Q: Which surface of the target does the binder cover?

A: A largely helical face of a phage tail assembly chaperone from Pseudochrobactrum, where aromatic and methionine side chains lie among charged ones. All structures and binding effects here are computed estimates that only experiments could confirm.

Q: The target is: MIPEAGHHLWGWFWQLSNVRASTKQPISYPDIDSWARITGTPVTPEECSIIIAMDAMFRKTLEEEIAANSARAEARQKQGSKSHGR

The starting design, a 94-residue minibinder, is: KKKKKKKKKKKKEDDFDFEFELFKFLAFFFSPGALKRLLKFYKRMKKDLKKELKKKGKLTDEDREELRFQLRFLEEYIELLERALRKLEERLKQ

Co-folded model of the target and the binder:
Amino acid sequence: MIPEAGHHLWGWFWQLSNVRASTKQPISYPDIDSWARITGTPVTPEECSIIIAMDAMFRKTLEEEIAANSARAEARQKQGSKSHGR
Amino acid sequence: KKKKKKKKKKKKEDDFDFEFELFKFLAFFFSPGALKRLLKFYKRMKKDLKKELKKKGKLTDEDREELRFQLRFLEEYIELLERALRKLEERLKQ
Repeated sequence: MIPEAGHHLWGWFWQLSNVRASTKQPISYPDIDSWARITGTPVTPEECSIIIAMDAMFRKTLEEEIAANSARAEARQKQGSKSHGR
Repeated sequence: KKKKKKKKKKKKEDDFDFEFELFKFLAFFFSPGALKRLLKFYKRMKKDLKKELKKKGKLTDEDREELRFQLRFLEEYIELLERALRKLEERLKQ
């Protein structure tokens, strides 16, 4: 049975993301190539480009979340002194 | 006038490559029907993640933050697919 195009991109992205040493390092074409060969995953060139685009979106979203979490932690610390909360 | 490509040239790194590659892939591999089914699948996943986030006391703070991040990432991915569907439908009409 042929899987529907695009259905696997979410799972493939997480497989690649879970094995990299740091999410601060972008997923690259060589990373996808090595992963595809090792796992036997038939990835097309278009799907590779989408995975790289998903990674750019992932890393941007992660940076925004880290910033939001840091702002919340700072607000909690400053709650007792009530200074510079903004 | 606002449909001019003023901002395309300034932000052609991640945004340009991202949309261009997605459009090529979708125009080659997807019908609008297939894209609509894929969107339905991911929108259901979004519902499930929102449900998990509402369960207070079951998750550590770290797990909750990770789920919130996954939800935000999934929302951006869904928006991307919706843009691609709209572009594909526009191409097929012409």

The first candidate is Y77F, in the binder's third helix. What does Tyr77 touch, and does the swap make the binder less effective?

A: The starting design has no reliable pose, so Tyr77 has no assignable contacts. The swap is predicted to make binding more effective, and this becomes the working design. Phe77 rests against the target's Trp10, Met54 and Met57, a nonpolar patch where a hydroxyl is probably costly to bury.

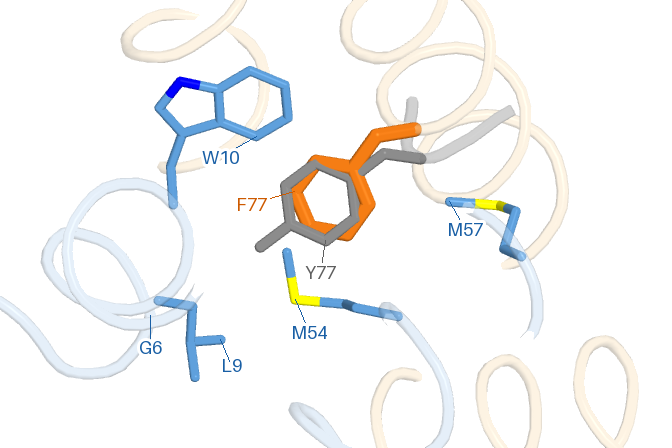
Y77F near the target's Trp10, Met54 and Met57, with the old side chain gray, the new one orange and target residues blue. Throughout, dashed lines are the polar contacts of just the one model drawn; the discussion ignores those that don't recur across predictions.

Q: In the same helix, Phe73 nestles among the target's Trp10, Phe13, Trp14, Met57 and Phe58. Does F73R strengthen binding?

A: No, predicted binding gets far weaker, so Phe73 stays. The model can no longer place the binder reliably. Arginine likely brings a charge into an aromatic pocket that cannot compensate for it.

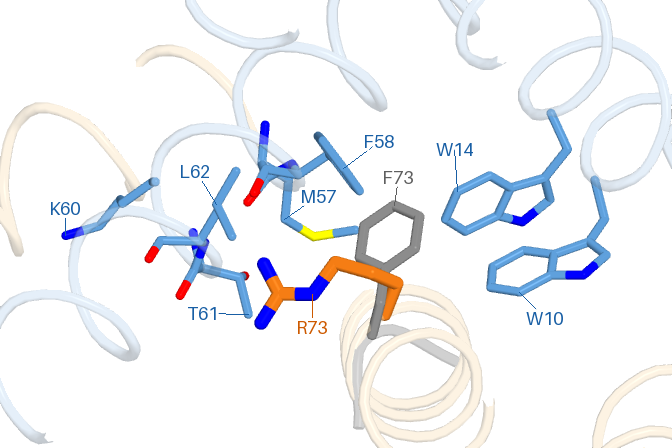
F73R overlaid on the earlier pose, with the target's Trp10, Trp14, Met57 and Phe58.

Q: Phe41, in the second helix, leans on the target's His7. Would ordering F41A give me a better binder?

A: No, a worse one is expected, and the swap is dropped. The pose becomes uncertain, perhaps because a methyl group cannot cover the histidine as a ring does.

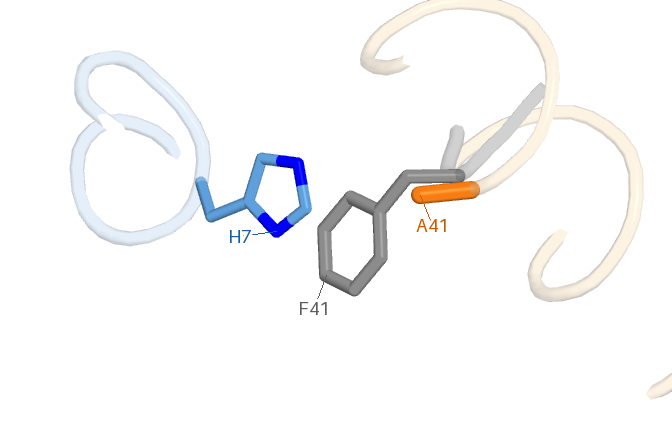
F41A overlaid on the earlier pose, beside the target's His7.

Q: Arg37, also in the second helix, grazes the target's His7, while Phe73 fills the aromatic pocket. Does R37A/F73L make the association less stable?

A: Yes, the modelled association is less stable, and neither swap is kept. Ala37 has no consistent contact. Leu73 keeps most pocket partners and reaches the target's Thr61, but loses Phe13. It may fill the pocket less well, though the pairing leaves the cause open.

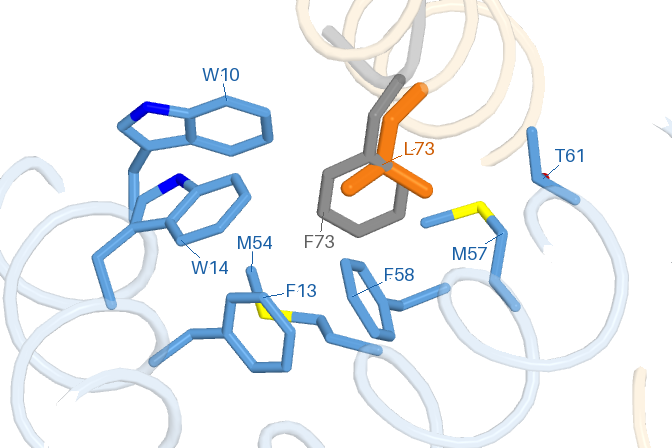
F73L amid the target's Trp10, Phe13, Trp14, Phe58 and Thr61.

Q: What's the binding verdict on R37S, at that same light contact with His7?

A: Indifferent: no real change is predicted, so Arg37 remains. Serine also brushes His7, and the binder's Tyr42 gains a hydrogen bond to that residue's backbone. Arginine seems dispensable here, which points toward F73L in the previous pair without proving it.

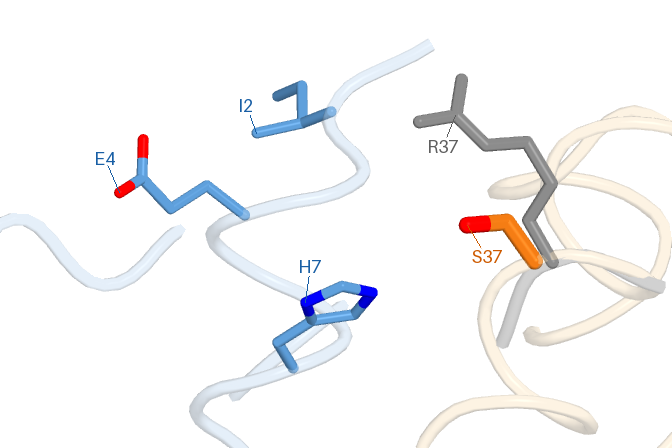
R37S near the target's Ile2, Glu4 and His7.

Q: Does F41K, replacing the ring against the target's His7, leave the binder less effective?

A: Yes, less effective in the prediction, with no dependable pose, so Phe41 stays. Neither a small side chain nor a long charged one substitutes, suggesting that the histidine favors a broad nonpolar partner.

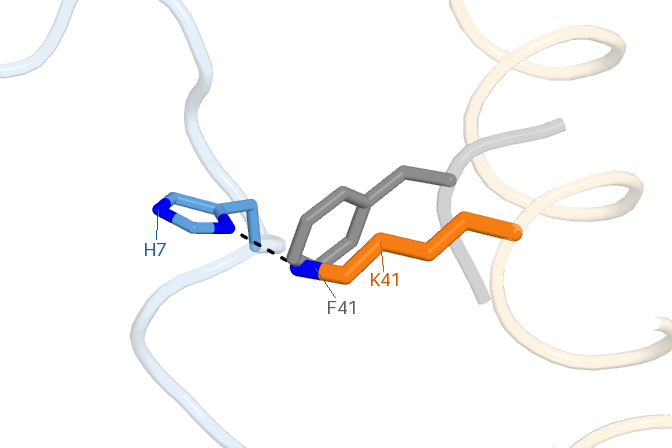
F41K beside the target's His7.

Q: Ala34, in the second helix, has no steady contact. Phe69, in the third, meets the target's Phe58, Thr61, Leu62 and Glu65. Does A34E/F69L strengthen binding?

A: Yes, computed binding strengthens, and both swaps join the working design. Glu34 has no steady contact either, and Leu69 keeps the same partners. The binder's Phe73 adds Met54 and its Glu76 hydrogen-bonds to Thr61, although its Tyr42 loses a bond to Trp10's backbone and its Arg68 nears the target's like-charged Arg72. Leucine may let the helix settle better, but neither swap can be credited alone.

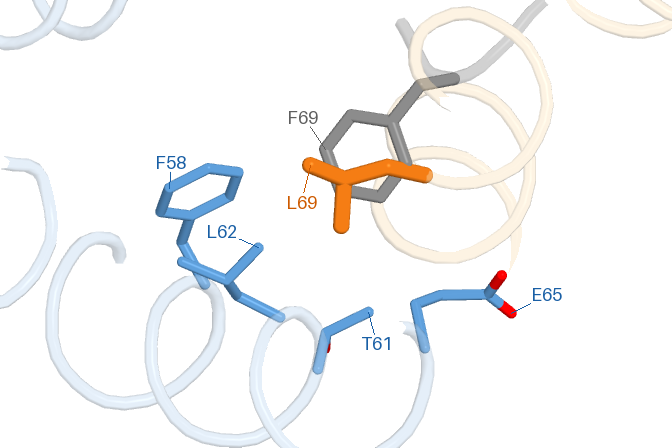
F69L against the target's Phe58, Thr61, Leu62 and Glu65.

Q: Leu22, in the first helix, just reaches the target's Ile50. Would ordering L22F get me a better binder?

A: No, an equivalent one is expected, so Leu22 stays. The ring lies against the target's Ile50, Ala53 and Met54, and the binder's Phe25 reaches Glu46, but its Glu76 loses the bond to Thr61. The gains and the loss may cancel.

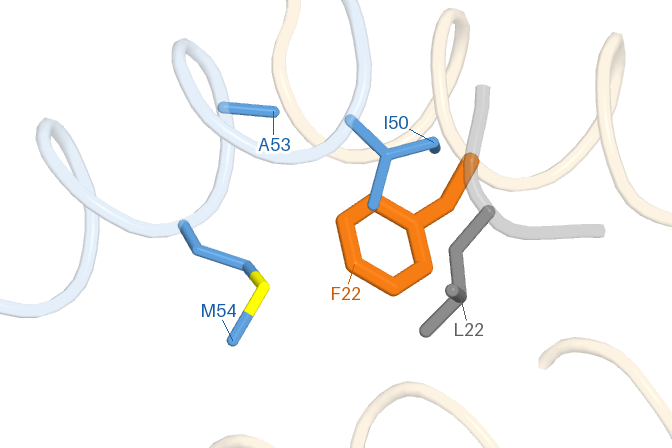
L22F beside the target's Ile50, Ala53 and Met54.

Q: Tyr42, in the second helix, touches the target's His7 and Trp10 and hydrogen-bonds to the backbone of Gly6 and His7. Does Y42N destabilize the association?

A: Yes, it is predicted to be much less stable, with no trustworthy pose, and Tyr42 is retained. Asparagine can form hydrogen bonds, but is probably too short to reach that backbone and cover the tryptophan.

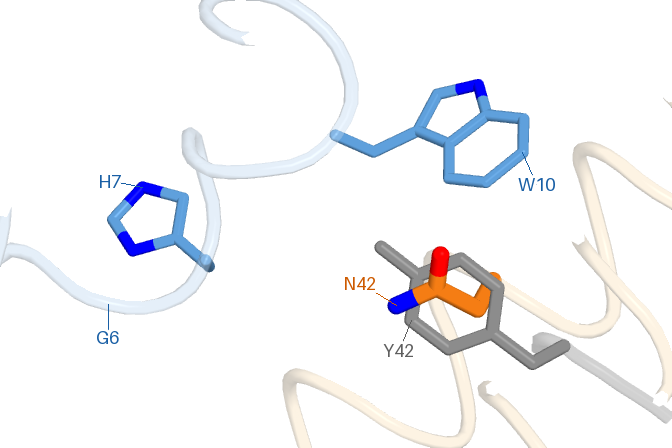
Y42N near the target's Gly6, His7 and Trp10.

Q: Glu76, in the third helix, touches the target's Met57, bonds to Thr61 and sits near the like-charged Glu64. What's the verdict on E76T?

A: Indifferent: predicted binding hardly moves, and the swap is set aside. Thr76 keeps Met57, and the binder's Phe25 picks up Glu46. Relief from repulsion may be offset by the lost hydrogen bond.

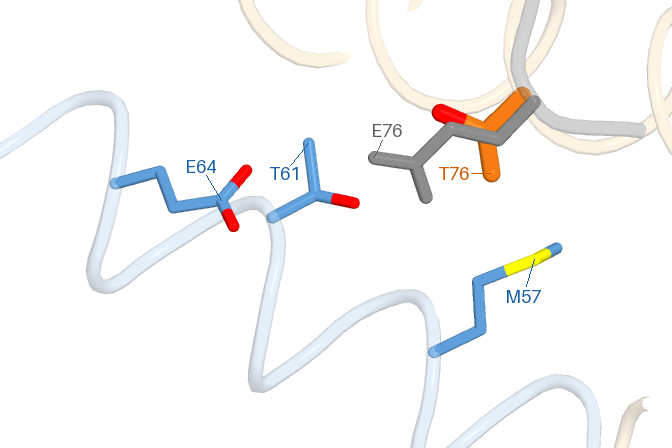
E76T near the target's Met57, Thr61 and Glu64.

Q: Leu69 sits against the target's Phe58, Thr61, Leu62 and Glu65, and Leu80, farther along that helix, against Met57. Does L69H/L80Y make the binder less effective?

A: Yes, far less effective in the model, so both leucines stay. No reliable pose emerges. Histidine may be too polar for its site or tyrosine too bulky for its own, and these effects cannot be separated.

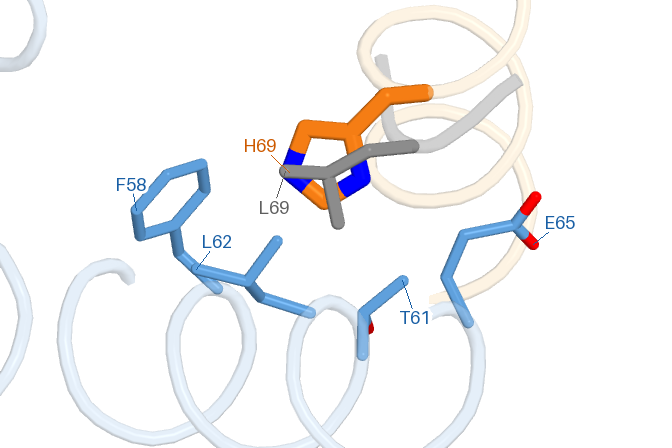
L69H beside the target's Phe58, Thr61, Leu62 and Glu65.

Q: Phe73 now contacts the target's Trp10, Phe13, Trp14, Met54, Met57 and Phe58. Does F73Y strengthen binding?

A: No, predicted binding weakens, and Phe73 remains. Tyrosine keeps the other partners but trades packing on Met54 for a hydrogen bond to its backbone. That bond apparently does not repay burying a hydroxyl.

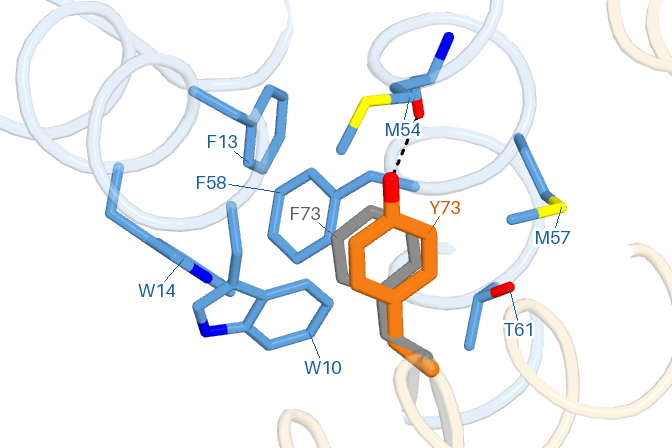
F73Y among the target's Trp10, Phe13, Trp14, Met54, Met57 and Phe58.

Q: Leu80 rests on the target's Met57. Would L80I be a better binder to order?

A: Yes, a better binder is predicted, and it becomes the working design. Isoleucine touches the same methionine, so the contacts do not explain the gain.

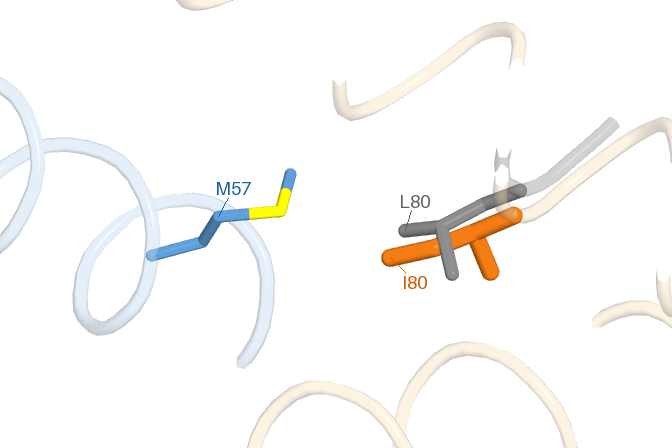
L80I against the target's Met57.

Q: Glu76 lies against the target's Met57 and Thr61, bonding to the latter, with Glu64 still close. Does E76R make the association less stable?

A: No, the computed association becomes more stable, and Arg76 is carried forward. It loses the hydrogen bond and the repulsion but keeps touching Met57 and Thr61. Threonine also removed the negative charge without benefit, so arginine's reach or positive charge probably matters.

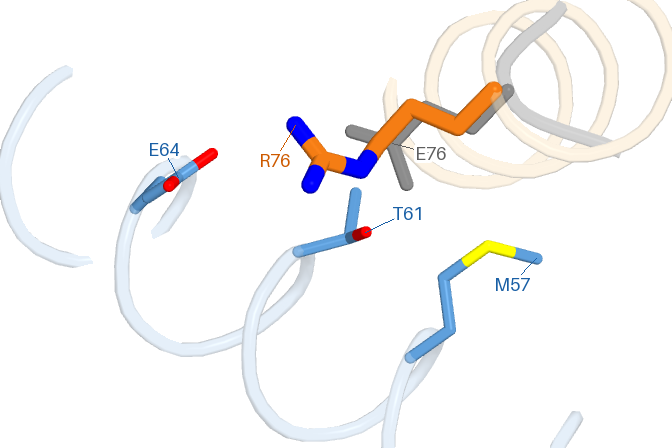
E76R near the target's Met57, Thr61 and Glu64.

Q: In the first helix, Phe18 covers the target's Ala56, Met57 and Lys60, while Phe29 covers Glu46 and Ile50. What's the verdict on F18E/F29A?

A: Favorable: stronger binding is predicted, and both enter the working design. Glu18 keeps Ala56 and Met57, while Ala29 only skims its old partners. The binder's Phe30 takes over from its Phe25 on Ile50, and its Phe77 leaves Met57. Less bulk may let this helix reseat, but the contacts give no clear explanation, and neither swap is isolated.

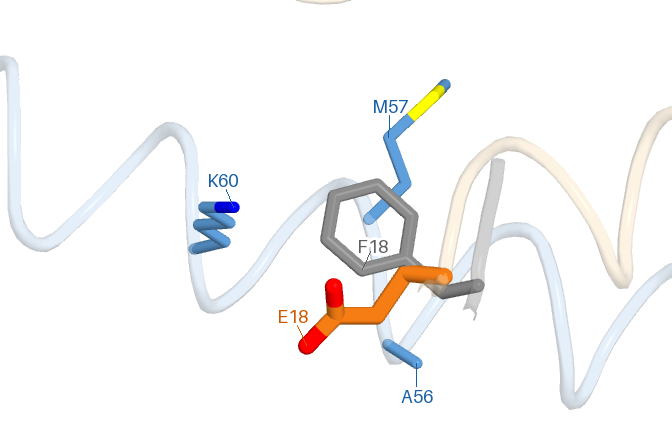
F18E beside the target's Ala56, Met57 and Lys60.

Q: Gln70, in the third helix, lies against the target's Trp14. Does Q70K make the binder less effective?

A: No, it is predicted to be about equally effective, so Gln70 stays. Lysine touches Trp14 too, probably because either side chain can lay its carbon stem against the ring.

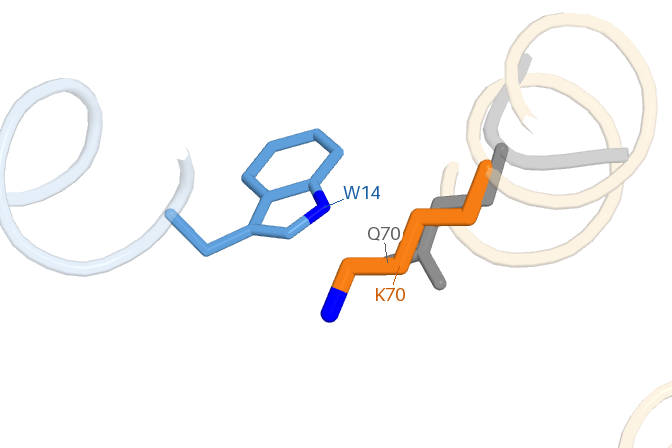
Q70K against the target's Trp14.

Q: Which design comes out best overall?

A: The one carrying F18E/F29A/A34E/F69L/E76R/Y77F/L80I. It is predicted to bind far better than the start, with a confidently modelled interface.

Its sequence is: KKKKKKKKKKKKEDDFDEEFELFKFLAFAFSPGELKRLLKFYKRMKKDLKKELKKKGKLTDEDREELRLQLRFLERFIEILERALRKLEERLKQ

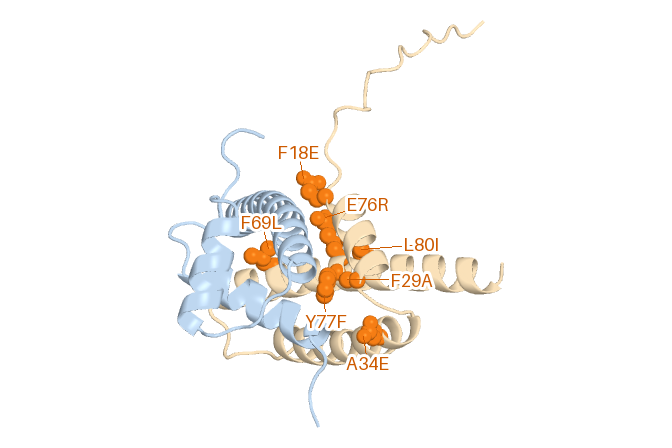
The final complex, with the target pale blue, the binder pale orange and side chains that differ from the start as orange spheres.

Q: What does this target want from a binder?

A: The predictions favor a nonpolar center. The binder's Phe73 fills the pocket formed by the target's Trp10, Phe13, Trp14, Met54, Met57 and Phe58, flanked by Phe77 on Met54, Ile80 on Met57 and Leu69 against Phe58 and Leu62. The second helix is best served by aromatics, with Phe41 on the target's His7 and Tyr42 covering Trp10 while bonding to Gly6's backbone.

At the rim, they favor complementary charge at binder position 76. In the final model, Arg76 forms a salt bridge with the target's Glu64, as do the binder's Arg72 with Glu65 and its Arg37 with Glu4. Even so, binder positions 37, 22 and 70 each tolerate an alternative.

The predictions argue against charge at 73, a hydroxyl at 73 or 77, and giving up the rings at 41 or 42. They also caution that an extra contact or hydrogen bond need not improve a design.